# Mutating a minibinder against a VOC domain-containing protein

A phenylalanine on a loop marks this site on the target, a VOC domain-containing protein. Nearby lie strands bearing methionines and a glutamate, and a short, alanine-rich helix.

Target sequence: MTRMLFVNTYVNDVVAAKEFFGALGFTFNDQFSDETTICMIVNELTCVMLMTPDRFQGFIADDMCDTAKAREALLCISADTRADVDRIVETALGQGGTKWMEPQDHGFMYGRAFRDPDNHVWEVMWMDPAVAAGEAPAEVATAG

Starting binder, 75 residues in three helices: SEVERLKRRLRRLLREKFRRLREKHPESFKGSSPLRNIESIIAENVERRVERGELSSEADVDAVVERLERAIGLN

The two are predicted to dock like this:
Amino acid sequence: MTRMLFVNTYVNDVVAAKEFFGALGFTFNDQFSDETTICMIVNELTCVMLMTPDRFQGFIADDMCDTAKAREALLCISADTRADVDRIVETALGQGGTKWMEPQDHGFMYGRAFRDPDNHVWEVMWMDPAVAAGEAPAEVATAG
Amino acid sequence: SEVERLKRRLRRLLREKFRRLREKHPESFKGSSPLRNIESIIAENVERRVERGELSSEADVDAVVERLERAIGLN
């Protein structure tokens, strides 16, 4: 079964969000984007829909999460290499993101995180593909 | 079924190894950390190997878990 996931959340400025996430290497489906919503592609089956607060509020009966004071979710994405984890997070921190946690390096997994400008938390992780598959590591990497 | 029995054995063994990993790195598991996702990722992938017949005995499952234990630094 191939199941799609659409994560819907809000950003205070869709133009600024497009610039922020574009700098991290995300791409967008412009056919499903407009002045109130951008469709950010995570992969072929997963998108994050970033919409204005008014549009998001229009879909829910409850109060929107105040991300300055509360935690709606933790969004974790994978990266292909340890260097990509650093590149993505360092770029975010240089473009208005803020620190969420200290880097964690367990050899078989390397993880970092940031808050985006709207205080949503993003985690970025690399895991040794062999370990993820339940196999022996392809090779022992003792030097970075 | 045999597949389901092997998957239950796998889940039990992985849970024990990840309990030990959490004990070894308590700060990594008390706060925000993508390390929390690792057990589920590995379990799902290895369960697929059981479903595909690549792991077909308790010895196969035990050997995979033993290799993982070394790879994640428990031995």

All structures here, and every gain or loss in binding, are computational estimates rather than measurements. Each variant is built on the running best, and its mutations are discarded unless stated otherwise.

## Variant 1: L21V, R49S, V64T

Together, L21V, R49S and V64T are expected to weaken binding. Originally, binder L21 grazes target F108, R49 hydrogen-bonds to the backbone of target A133 and G134, and V64 rests against G134. Serine probably cannot reach as far as arginine, but the variant has no reliable pose and the cause is not isolated.

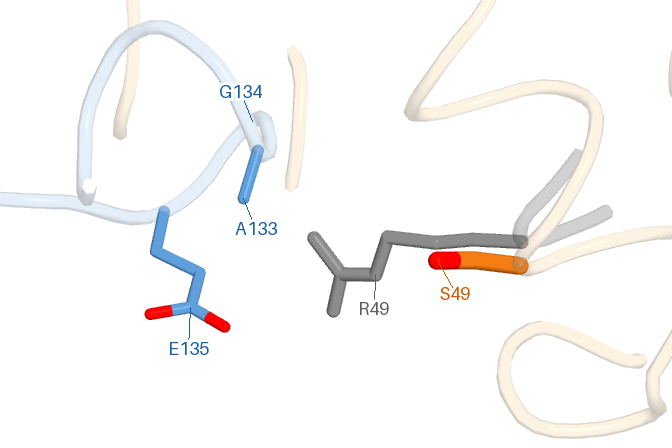
R49S beside target A133, G134 and E135, with the old side chain gray, the new one orange and target residues blue. Each close-up shows one of several predicted models, with close polar atoms joined by dashes; the text goes by what most predictions agree on, which may be fewer bonds.

## Variant 2: S33L

With S33L in place, the binder is predicted to underperform the running best. S33, at the start of helix 2, hydrogen-bonds to target Q104. Leucine lacks the necessary hydroxyl, a plausible cost, though its placement is uncertain.

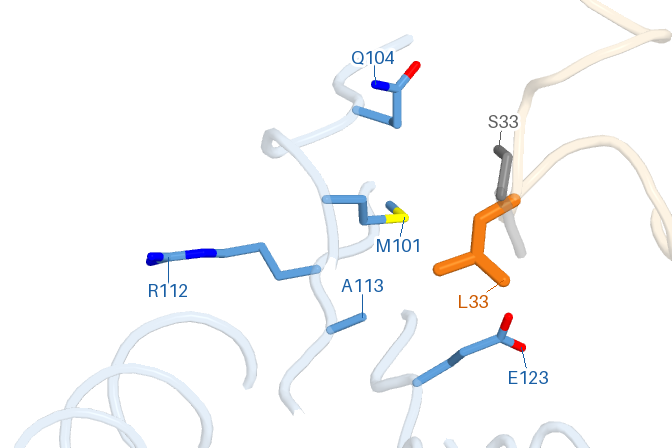
S33L with target M101, Q104, R112 and E123.

## Variant 3: H25R, I38E, L68R

Variant H25R/I38E/L68R is modelled as a severely compromised binder. Beforehand, binder H25 contacts target H106, I38 meets target M109 and M127, and L68 meets target V131 and G134. No dependable pose emerges, possibly because two charges now face nonpolar surfaces.

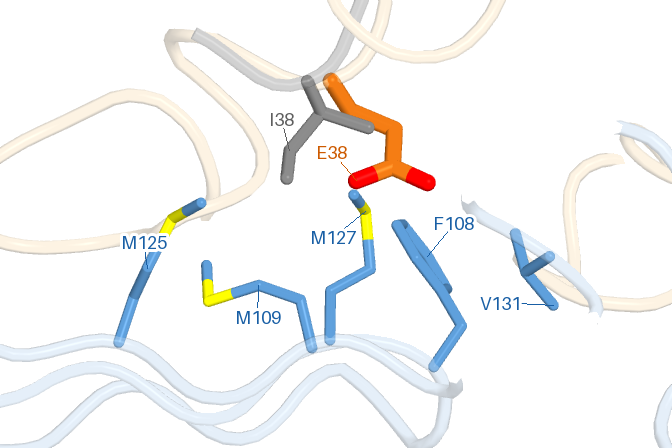
I38E, overlaid on the earlier design's pose, with target F108, M109, M127 and V131.

## Variant 4: I38A

Swapped into the running best, I38A boosts predicted binding. On helix 2, isoleucine lies against target M109 and M127, whereas alanine touches target F108. Binder L21 now also engages F108 and binder I42 reaches M127, although H25 leaves target H106. The smaller side chain may let its neighbours settle closer. I38A is carried forward.

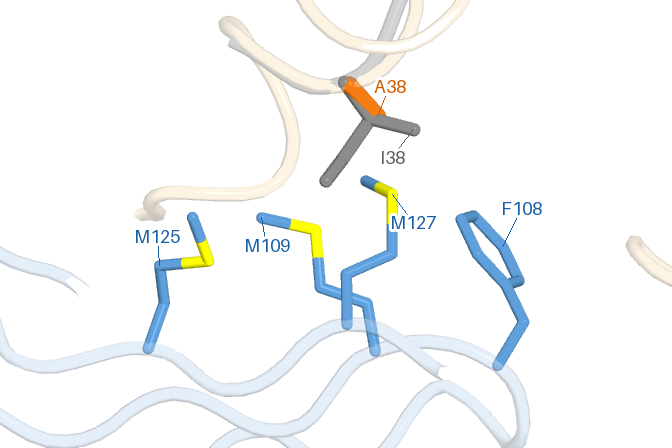
I38A among target F108, M109, M125 and M127.

## Variant 5: I72S

I72S is expected to weaken binding. Both side chains contact target F108 from helix 3, but binder L21 loses its hold on that ring. A polar hydroxyl probably suits this hydrophobic cluster poorly.

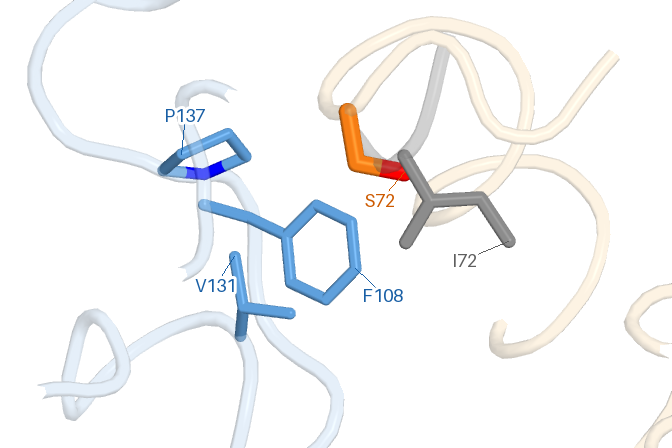
I72S with target F108, V131 and P137.

## Variant 6: P34M

With P34M in place, the binder is predicted to outbind the running best. Proline, early in helix 2, touches target M101, E123 and M125. Methionine keeps the last two and trades M101 for target M109 and G111, plausibly filling the space over the glycine.

Binder H25 regains target H106, and S28 hydrogen-bonds to target Q104 and H106. Meanwhile, binder S32 releases target W100, and R36 loses its salt bridge to target E123. P34M joins the running best.

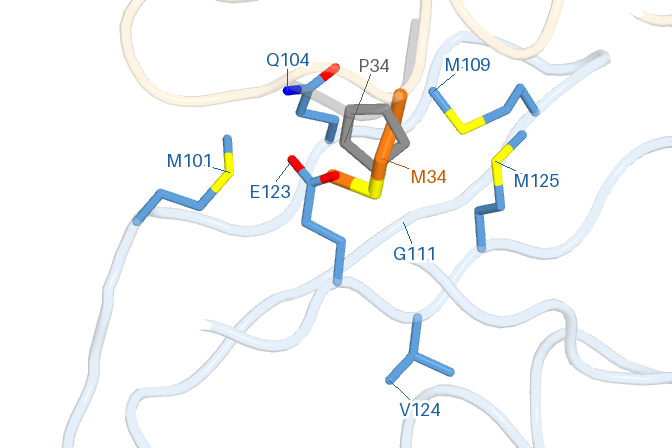
P34M with target M101, M109, G111, E123 and M125.

## Variant 7: L68Y

Variant L68Y is modelled as a much weaker binder. Leucine on helix 3 contacts target V131 and G134. Tyrosine keeps V131, spreads over target E135 to P137 and hydrogen-bonds to the E135 backbone. However, binder S28 and S32 lose hydrogen bonds to the target's Q104–H106 stretch, suggesting that the bulky ring shifts the binder.

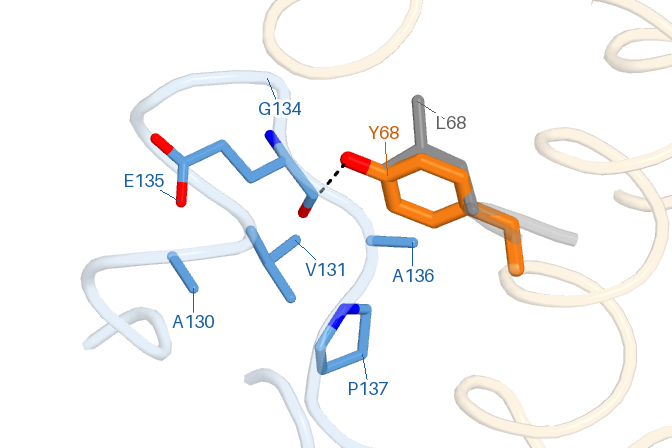
L68Y with target V131, E135, A136 and P137.

## Variant 8: L35F

Introduced into the running best, L35F impairs predicted binding. Leucine on helix 2 nestles among target H106, F108 and M109. Phenylalanine loses F108, and binder G31 and S32 lose hydrogen bonds to target W100 and Q104. The ring may be too broad here.

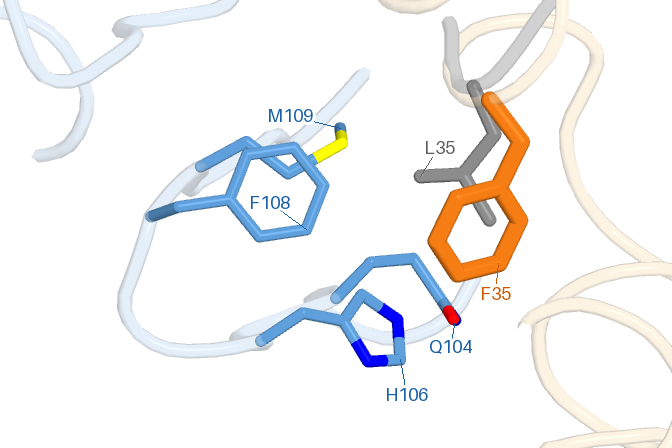
L35F with target H106, F108 and M109.

## Variant 9: K17L, N37D, I72M

K17L, N37D and I72M together are expected to weaken binding. Binder position 17 makes no lasting target contact either way, and M72 still touches target F108. On helix 2, N37 only brushes the target, but aspartate puts a negative charge near target E123. Repulsion is a likely contributor, though not isolated.

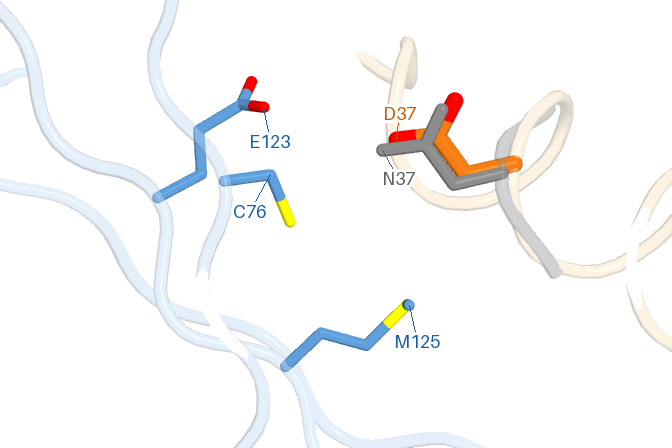
N37D near target C76, E123 and M125.

## Variant 10: S33K, R49A, I72V

With S33K, R49A and I72V in place, the binder is predicted to fall far below the running best. By now, S33 hydrogen-bonds to target E123 through both backbone and side chain, R49 bonds to the target G134 backbone, and I72 touches target F108. The variant cannot be placed confidently, perhaps because two polar anchors change at once.

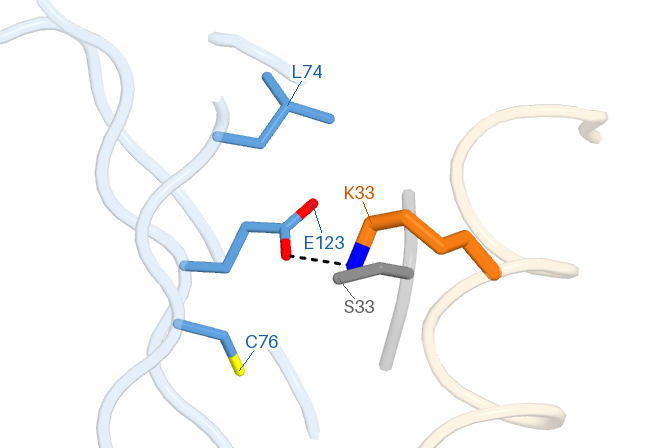
S33K near target L74, C76 and E123.

## Variant 11: G73S

Variant G73S is modelled as a severely compromised binder. This glycine, in the loop after helix 3, has no stable target contact, and serine only skims target H106. Binder S28 and G31 lose hydrogen bonds to target Q104, H106 and W100. Local contacts do not explain so large an effect; glycine's backbone freedom may matter.

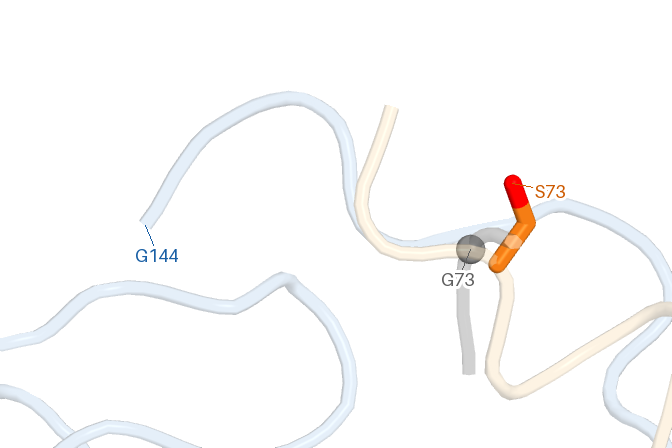
G73S with target G144.

## Variant 12: H25N, M34I, R67P

Swapped into the running best, H25N, M34I and R67P sharply impair predicted binding. N25 retains little of histidine's contact with target H106. I34 keeps methionine's partners and adds target M101, while P67 leans on target A136, which arginine only grazes. Binder L35 and L68 lose target F108 and V131, respectively. Proline may distort helix 3, but its share is unknown.

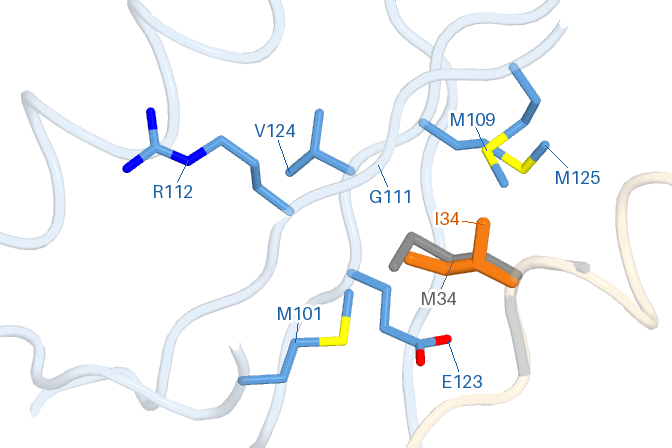
M34I with target M101, M109, G111, E123 and M125.

## Variant 13: L35Y

L35Y is expected to weaken binding. Tyrosine keeps none of leucine's contacts with target H106, F108 and M109, and binder S28 and S32 lose hydrogen bonds. As with phenylalanine, an aromatic ring seems to fit poorly.

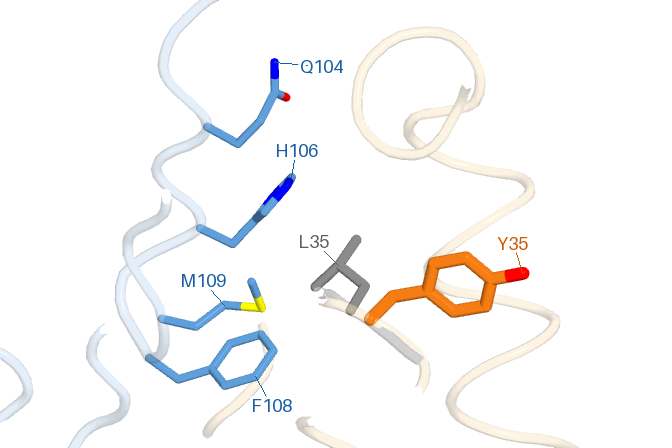
L35Y with target Q104, H106, F108 and M109.

## Variant 14: E2R, V65I, I72A

With E2R, V65I and I72A in place, the binder is predicted to outbind the running best. Positions 2 and 65 have no persistent target contact before or after, and A72 still touches target F108. Binder I42 gains F108 as L35 loses it, M34 adds target R112, and V64 gains target G134 as V46 loses it.

Alanine might allow close packing without serine's polarity, but no single mutation can take the credit. All three are carried forward.

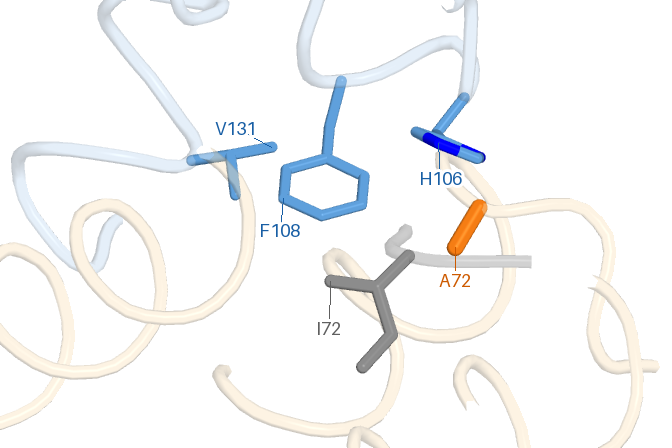
I72A with target H106, F108 and V131.

## Variant 15: R49F

Variant R49F is modelled as a far weaker binder. Arginine on helix 2 hydrogen-bonds to the target G134 backbone, whereas phenylalanine merely lies against that residue. Binder R67 also loses its bond to target A136. New backbone bonds from binder N45 and R52 apparently do not compensate.

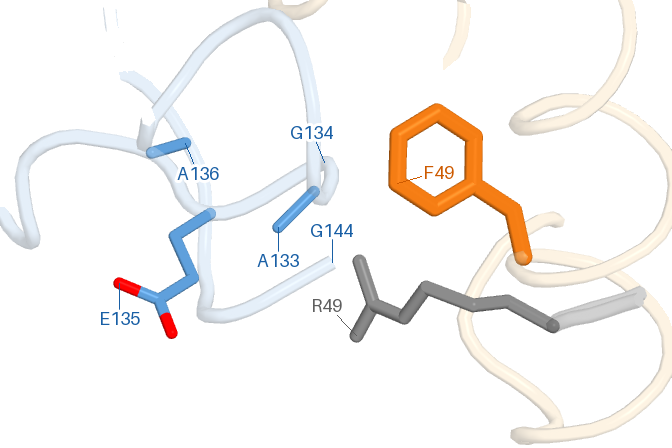
R49F with target A133, G134, E135 and A136.

## Variant 16: L21A

Introduced into the running best, L21A impairs predicted binding. Leucine reaches target F108 from helix 1, and alanine, presumably too short, makes no stable contact. Binder H25 also leaves target H106 as the loop's contacts rearrange.

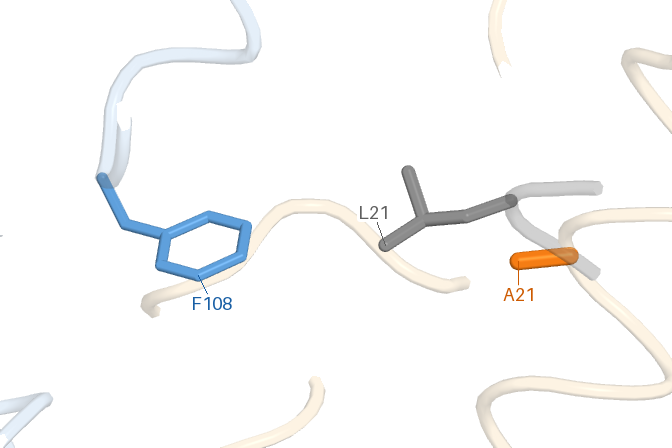
L21A with target F108.

## Variant 17: F18Q, V64Y, A72T

F18Q, V64Y and A72T together are expected to weaken binding. Q18 loses phenylalanine's contact with target F108, as does binder L21, although T72 still touches it. Y64 keeps target G134 and exchanges A136 for E135. Thinner hydrophobic cover around F108 is one possible cause.

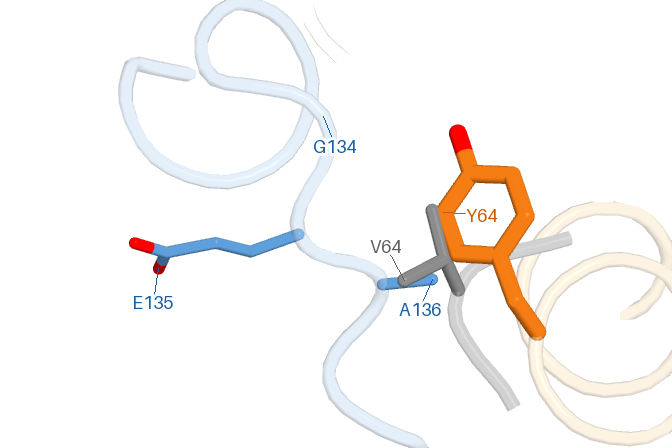
V64Y with target G134, E135 and A136.

## The overall best: E2R, P34M, I38A, V65I, I72A

Variant 14 is the overall best, predicted to bind far better than the start, with a confidently modelled interface.

Final sequence: SRVERLKRRLRRLLREKFRRLREKHPESFKGSSMLRNAESIIAENVERRVERGELSSEADVDAVIERLERAAGLN

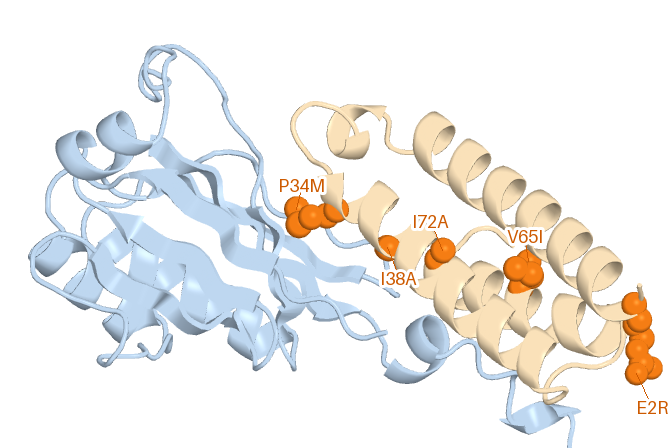
The final complex, with the target pale blue, the binder pale orange and side chains that differ from the start as orange spheres.

## What this target wants

The predictions favor a nonpolar cradle for target F108, built from binder F18, L21, I42, L68, A71 and A72. Toward the target's methionine-rich strands, they favor a flexible methionine at binder position 34, leucine at 35 and a small alanine at 38.

Polar anchors flank this core. Binder S28, S32 and S33 supply hydrogen bonds to the patch formed by target Q104, H106 and E123. Binder N45, R49 and R67 bond to the target backbone at A132, G134 and A136, and R67 also pairs with target E135.

Single mutations argue against aromatic rings at binder positions 35, 49 and 68, leucine at 33, alanine at 21, and serine at 72 or 73. Combined mutations suggest, less firmly, avoiding charges in the core, an acid near target E123 and proline within helix 3. Overall, the predictions favor side chains that fit the core closely while preserving the hydrogen bonds on either side.